# Side-chain replacements in a minibinder against a DUF7053 domain-containing protein from Diaporthe

The surface covered by the binder on its target, a DUF7053 domain-containing protein from Diaporthe, was made up of strands, the loops adjoining them and a neighbouring helical face. It combined nonpolar side chains, notably isoleucine, methionine and proline, with polar and charged groups. The binder was a 68-residue miniprotein of three helices.

Target sequence: MPSEATITTTLATGVKEEAVIASLHNHEVYIKVTCPHLIDYKKISGEPAVGQSCVYEVTDKRPIGQTTFRLTLVNQPKGIDATVDGKSPTGSIHIESKWSVTSGRIEESIAIDSNAIMKRMIKGSVEKSHPEHHQSFVQAAQA

Starting binder sequence: VLENLDPAERAAVESIELVASLAGDEKFYRAFLPFFEDAKRKYGSLSALLRSKEDILRFFEEFIREYQ

Folding the sequences together gives this model.
Amino acid sequence: MPSEATITTTLATGVKEEAVIASLHNHEVYIKVTCPHLIDYKKISGEPAVGQSCVYEVTDKRPIGQTTFRLTLVNQPKGIDATVDGKSPTGSIHIESKWSVTSGRIEESIAIDSNAIMKRMIKGSVEKSHPEHHQSFVQAAQA
Amino acid sequence: VLENLDPAERAAVESIELVASLAGDEKFYRAFLPFFEDAKRKYGSLSALLRSKEDILRFFEEFIREYQ
């Protein structure tokens, strides 16, 4: 799938790339940063090793109840690959995110597979919100 | 406004909630609420406007144009 959005954050002086990568490899941190109203998550399969697929079912609190979606994480040497899958009455959504921490930057490349209207909504939403997510991973790396 | 949703209105809200969850963006959902409430106030019920998946998506396209 072609990338729909790329979000880049320059790391401030003194921030260690390896520490940021370690925070991305911590799946509890990943889920809590990317799902701020998290109720719970459950590992469905896999173990968190580089190159290994680890699948979670994630439940997020919503005003009319809760949303449950599937999250697949694959740790990479310099980042992480993430896939989310969900179903709604207006169509299924599949998002692939590739994270890379190199050259003093966090880069998140996002591909979206959905109908065109939902894709426009998701693209606008991630472009506005994900820089804050990048800062949260930096903060986790410095704790 | 979320207390008395008919099935078509619920389908629209649930779809927006999924987008907000997958994008990790609560602000998107909060921008949608006033748009939805204004439309519901204007028409009383959105069922006739939201009869199909395609109609719901057309409604979302109007939201995108107004609250980008």

All structures and outcomes were computed, and none was confirmed by experiment. Each mutant was made from the running best, initially the starting design, and was compared with it. Every replacement was in the binder.

1. The first mutant changed Ser15 to Asp in helix 1, where the serine had hydrogen-bonded to target Ser88 and to the side chain and backbone of Thr90. Predicted binding was weaker. The aspartate kept these bonds and also reached target Pro89 and Met118, which suggested that a larger, charged group was poorly accommodated beside these nonpolar residues.

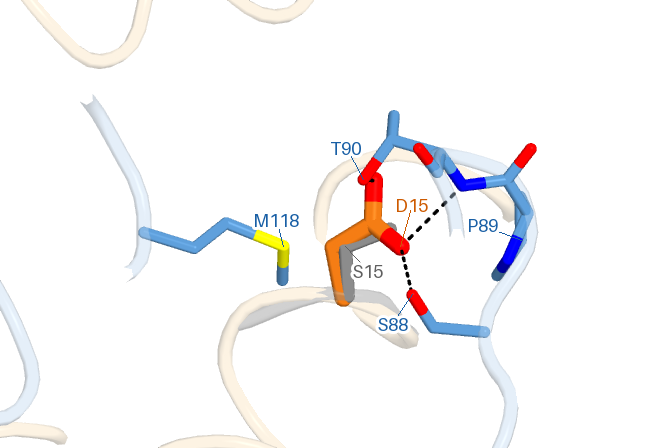
Ser15 to Asp, with the old side chain in gray, the new one in orange and target Ser88, Pro89, Thr90 and Met118 in blue. These views use one predicted model apiece and draw its polar contacts as dashes; the description keeps to bonds found in a majority of the models.

2. Glu61 to Phe altered a helix 3 residue that lay against target Ile117 and formed a salt bridge with Arg120. Predicted binding was essentially unchanged, and the mutant was set aside. The ring rested on both target residues, so its packing may have offset the lost charge pair, or that pair may have contributed little.

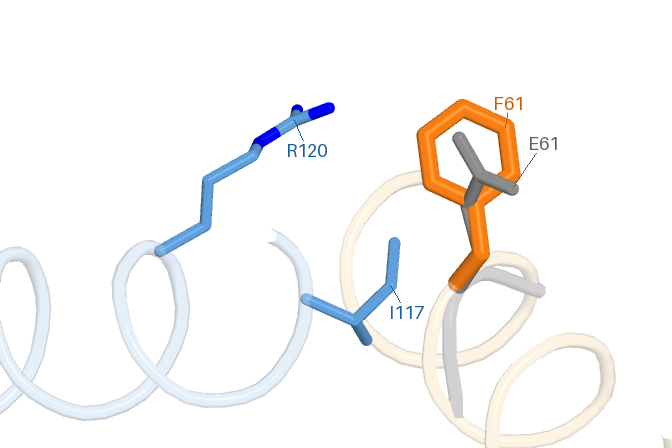
Glu61 to Phe, shown with target Ile117 and Arg120.

3. In helix 1, Val19 to Trp replaced a small branched side chain in contact with target Met121 and Ile122. The change was predicted to diminish binding greatly. The indole additionally touched target Ile93, Met118 and Ser125, but binder Ser15 lost its hydrogen bond to target Ser88, and binder Leu18 lost contact with target Ile93. The bulky ring probably gained its contacts by displacing its neighbours.

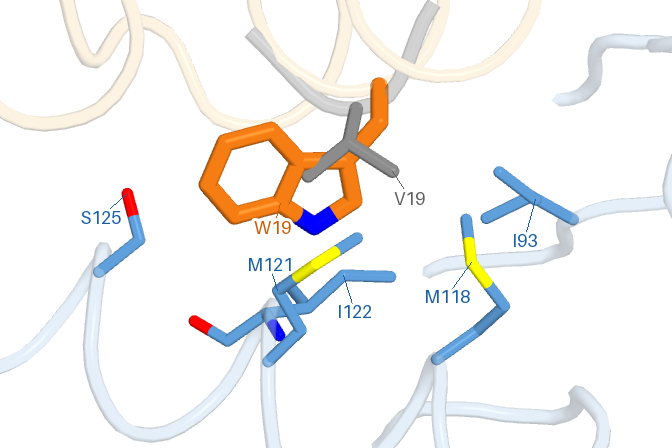
Val19 to Trp among target Ile93, Met118, Met121, Ile122 and Ser125.

4. Ser15 to Ala removed the hydroxyl that bonded to target Ser88 and Thr90. This made little difference to predicted binding, and serine was retained. Alanine simply rested against target Thr90, implying that the hydrogen bonds brought little net benefit, as can happen when polar groups give up equally good bonds to water.

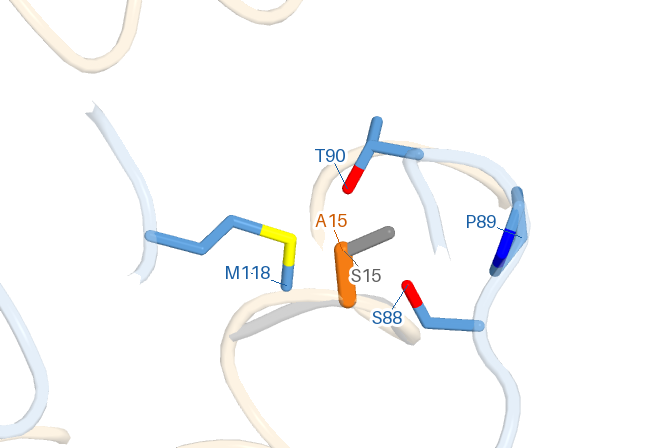
Ser15 to Ala beside target Ser88, Pro89, Thr90 and Met118.

5. The replacement Glu26 to His lay in the loop after helix 1, where the glutamate touched target His37 and paired with Arg62. Predicted binding stayed level, leaving the running best as it was. Histidine kept the His37 contact but not the salt bridge, while the backbone of binder Ala20 gained a hydrogen bond to target Arg62, possibly in compensation.

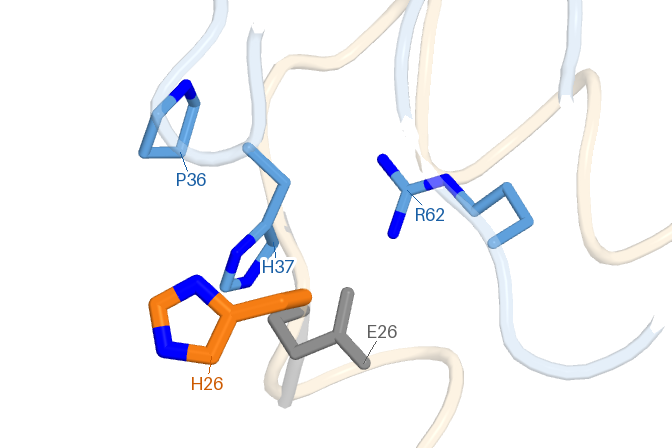
Glu26 to His, shown with target Pro36, His37 and Arg62.

6. Tyr29 to Phe removed the hydroxyl from a helix 2 ring that sat against target Pro63. Predicted binding was stronger, and this mutant became the running best. Phenylalanine kept the proline contact, and the only other change was that binder Glu14 no longer touched target Ile64. The contacts did not explain the gain, although the tyrosine hydroxyl may have been unfavorably placed.

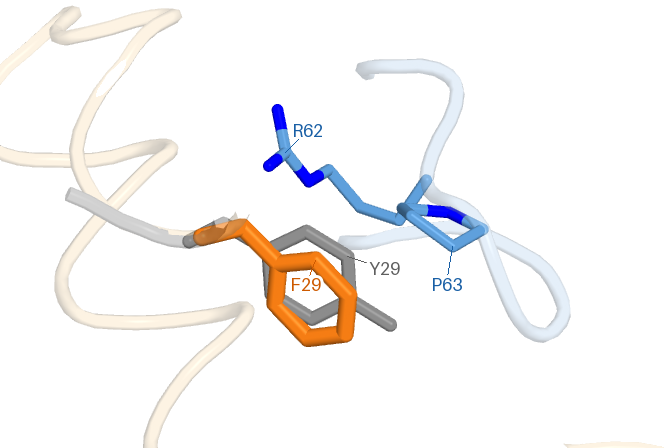
Tyr29 to Phe next to target Arg62 and Pro63.

7. On the design now carrying Phe29, Glu61 to His replaced the acidic side chain that met target Ile117 and Arg120. No appreciable change in binding was predicted, so glutamate stayed. Histidine still touched Ile117 and made a hydrogen bond to Arg120 in place of the salt bridge. As with phenylalanine here, a negative charge appeared dispensable.

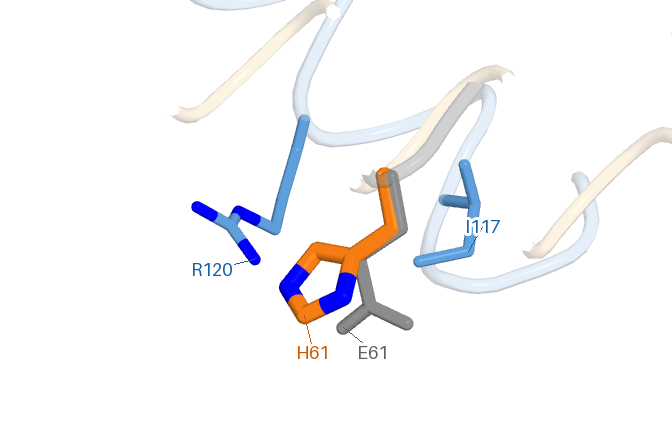
Glu61 to His beside target Ile117 and Arg120.

8. Ser21 to Tyr enlarged a helix 1 residue that hydrogen-bonded to target Asp60 and lay against Thr67. The mutant was predicted to bind about as well as the running best and was not adopted. Tyrosine left those strand residues for target His37, Arg62 and Pro63, apparently trading the original contacts for loop contacts of similar value.

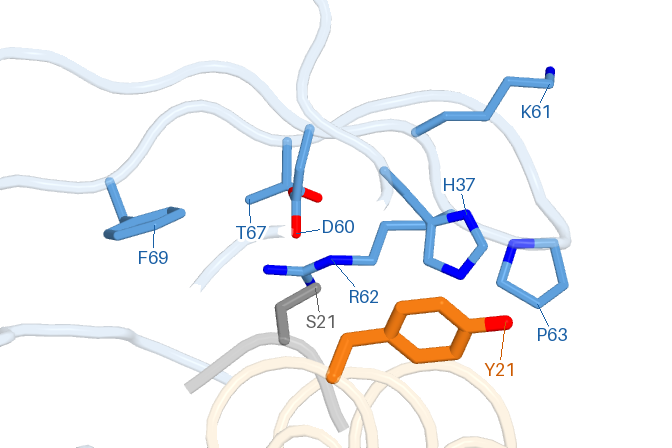
Ser21 to Tyr, shown with target His37, Asp60, Arg62, Pro63 and Thr67.

9. Glu17 to Ser shortened a helix 1 side chain that ran along target Arg62 and Ile64 and hydrogen-bonded to the backbone of the latter. Predicted binding held steady, and the running best was unchanged. Serine touched only Arg62, suggesting that the longer reach into this target loop was not essential.

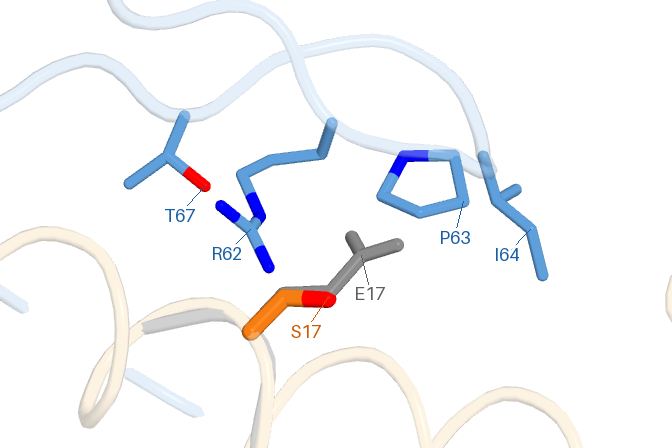
Glu17 to Ser near target Arg62, Pro63, Ile64 and Thr67.

10. One helical turn earlier, Glu14 to Met changed a residue whose partner in the running best was target Pro89. The replacement was neutral for predicted binding and was not carried forward. Methionine met the same proline, a contact that the aliphatic part of either side chain could presumably supply.

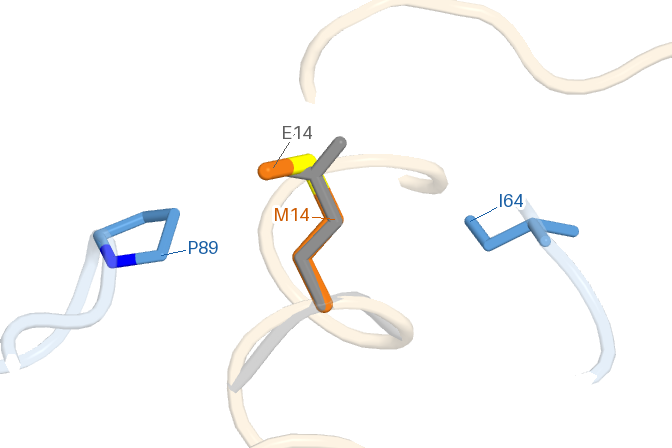
Glu14 to Met, shown with target Ile64 and Pro89.

11. Ser15 to Asn placed an amide where the hydroxyl had bonded to target Ser88 and Thr90. It was predicted to diminish binding. Like aspartate, asparagine preserved the hydrogen bonds and extended to target Pro89 and Met118; binder Glu14 and Phe60 also lost their respective contacts with target Pro89 and Thr90. Since asparagine is uncharged and alanine had been tolerated, size was the likeliest explanation for both losses at this position.

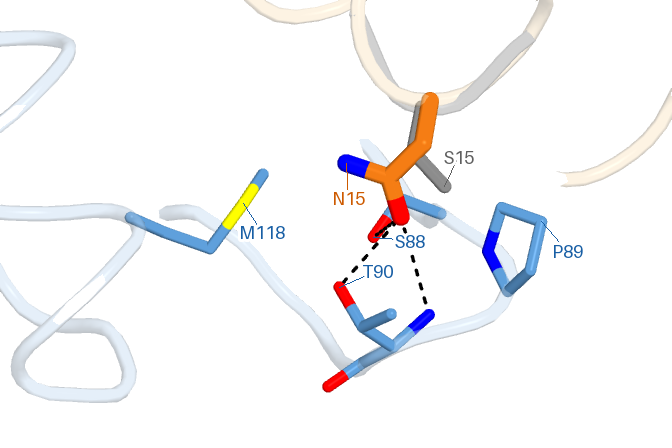
Ser15 to Asn beside target Ser88, Pro89, Thr90 and Met118.

12. In helix 3, Leu57 to Asn replaced a side chain that spanned target Thr90, Asn115 and Ile117. Predicted binding was much weaker. Asparagine retained only the Ile117 contact, and binder Phe60 again parted from target Thr90. Leucine probably filled the space between the target's loop and the start of its helix in a way that a polar amide, which is costly to remove from water, could not.

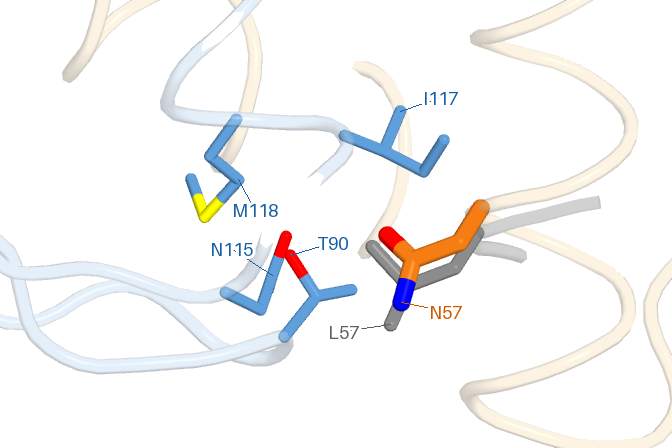
Leu57 to Asn among target Thr90, Asn115, Ile117 and Met118.

13. Val19 to Trp recurred, now alongside Phe29, with the valine still touching target Met121 and Ile122. A large loss of binding was predicted. Tryptophan contacted target Ile93, Met118 and Met121, while binder Ser15 lost its bond to target Ser88, and binder Ile16 and Ser21 separated from target Met121 and Thr67, respectively. Disturbance on both sides of the replacement suggested that helix 1 could no longer seat as before.

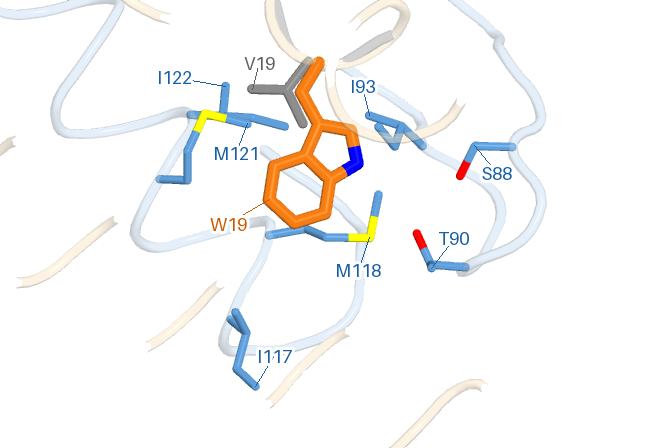
Val19 to Trp, shown with target Ser88, Ile93, Met118, Met121 and Ile122.

14. Ile16 to Tyr exchanged an aliphatic helix 1 residue, which leaned on target Met121, for an aromatic one. Predicted binding fell sharply. Tyrosine still touched Met121, and binder Ser21 even gained hydrogen bonds to target Arg62 and Thr67. Binder Phe60 lost contact with target Thr90, but that had also occurred in neutral mutants. The contacts thus gave no clear explanation; a poor fit of the larger ring was one possibility.

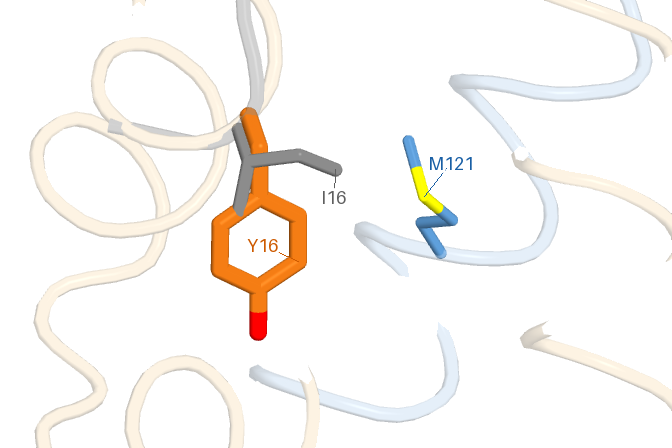
Ile16 to Tyr beside target Met121.

15. Lys53 to Val affected a helix 3 residue that only grazed target Pro89 in the running best. Predicted binding was comparable, and lysine was kept. Valine settled against target Thr90, but this small contact seemed to add little.

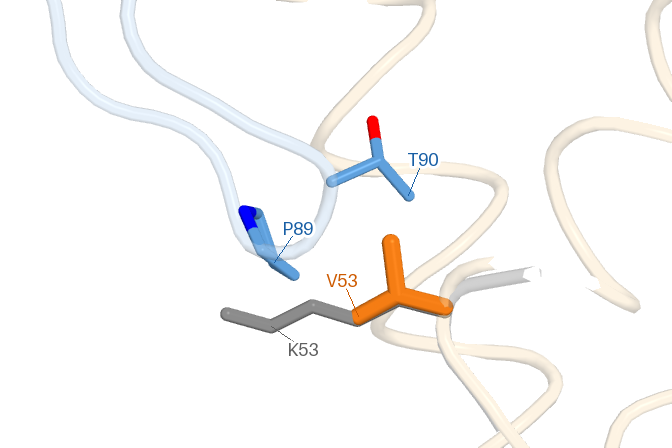
Lys53 to Val near target Pro89 and Thr90.

16. Val19 to Tyr introduced a phenol ring at the position touching target Met121 and Ile122. This mutant was predicted to bind far more weakly. Tyrosine gave up both contacts, instead meeting target Ile93 and Met118 and hydrogen-bonding to Thr90. As with tryptophan, the bond from binder Ser15 to target Ser88 disappeared. Given the tolerance of Ala15, that loss was more likely a sign of crowding by the ring than the cause of the decline.

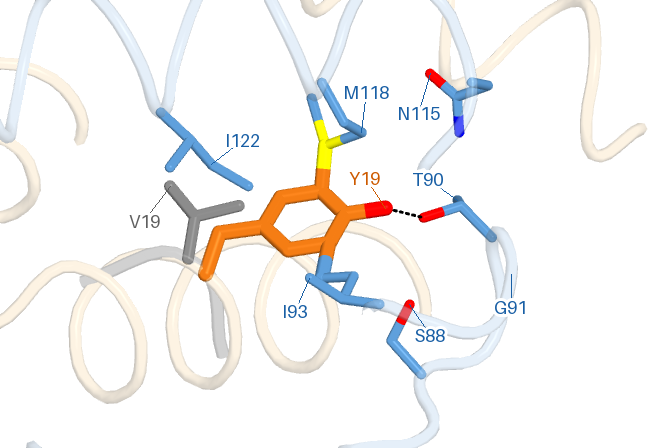
Val19 to Tyr among target Ser88, Thr90, Ile93, Met118 and Ile122.

17. Phe29 to Asp substituted a short acidic group for the ring lying on target Pro63. Predicted binding was about the same, so phenylalanine remained. Aspartate kept the proline contact and formed a salt bridge with target Arg62, while helix 1 gained contacts with target Gly65 and Thr67. These interactions may have made up for the ring, and an aromatic residue did not appear necessary here.

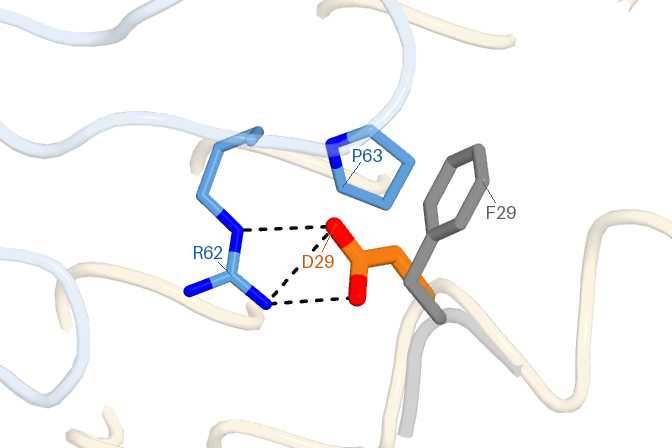
Phe29 to Asp next to target Arg62 and Pro63.

18. At the end of helix 1, Ala23 to Thr changed a residue whose only contact was a hydrogen bond from its backbone to target His130. The replacement was predicted to boost binding, and it joined Phe29 in the running best. Threonine preserved that bond, packed against target Ile122, Ser125 and Val126, and hydrogen-bonded to Ser125. Its methyl and hydroxyl groups plausibly matched this partly nonpolar, partly polar patch of helix. Nearby, target Met121 lost contact with binder Val19 and gained it with binder Phe63.

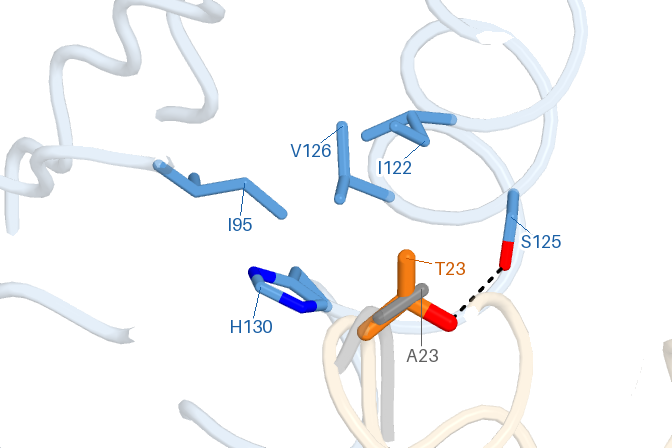
Ala23 to Thr, shown with target Ile95, Ile122, Ser125, Val126 and His130.

19. Glu17 to Gln neutralized a side chain that now lay along target Arg62, Pro63 and Ile64 and bonded to the backbone of the last. Predicted binding did not shift appreciably, and glutamate was retained. Glutamine reproduced all these contacts, which, together with the earlier serine mutant, suggested that charge mattered little at this position.

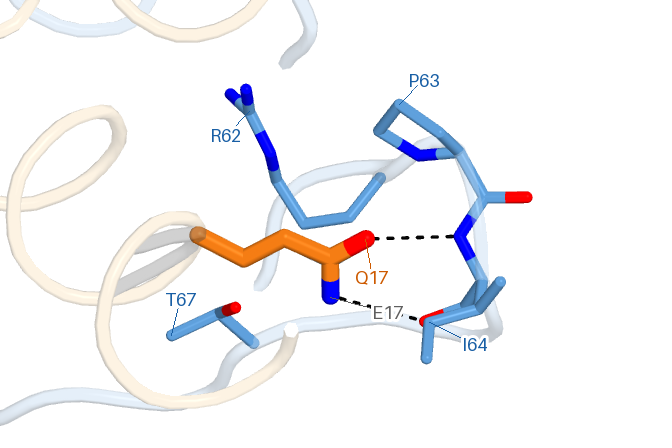
Glu17 to Gln near target Arg62, Pro63, Ile64 and Thr67.

The best design overall carried Tyr29 to Phe and Ala23 to Thr. Its predicted binding was much stronger than that of the starting design, and its interface was modelled with confidence.

Final binder sequence: VLENLDPAERAAVESIELVASLTGDEKFFRAFLPFFEDAKRKYGSLSALLRSKEDILRFFEEFIREYQ

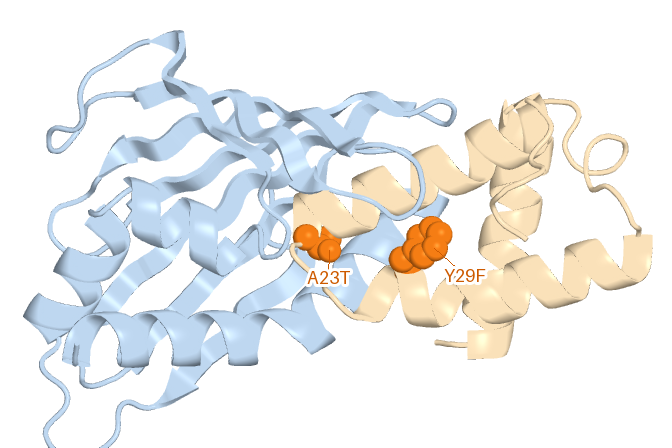
The whole final complex, with the target in pale blue, the binder in pale orange and the changed side chains, Phe29 and Thr23, as orange spheres.

Taken together, the predictions favored a binder whose first helix fitted closely between the target's strands and its helical face. Along that helix they favored a small residue, serine or alanine, at position 15, and the aliphatic Ile16 and Val19 facing target Met121 and Ile122. At position 23 they preferred threonine, which offered both packing and a hydrogen bond around target Ser125. Binder Leu18 and Leu22 covered the strands, and binder Phe28, Phe60 and Ile64 gathered around target Met121, although none of these was tested by replacement. In helix 3, the nonpolar Leu57 was strongly favored over asparagine. Opposite target Pro63, phenylalanine at position 29 was preferred to tyrosine, and aspartate served about as well as phenylalanine.

Binder positions 14, 17, 21, 26, 53 and 61 accepted the replacements tried without predicted gain, even where a salt bridge or hydrogen bond was removed. The predictions argued against aspartate or asparagine at position 15 and, more strongly, against tyrosine at 16, large aromatic rings at 19 and a polar amide at 57. They favored side chains sized to the available space over bulkier ones that reached more of the target at the expense of their neighbours.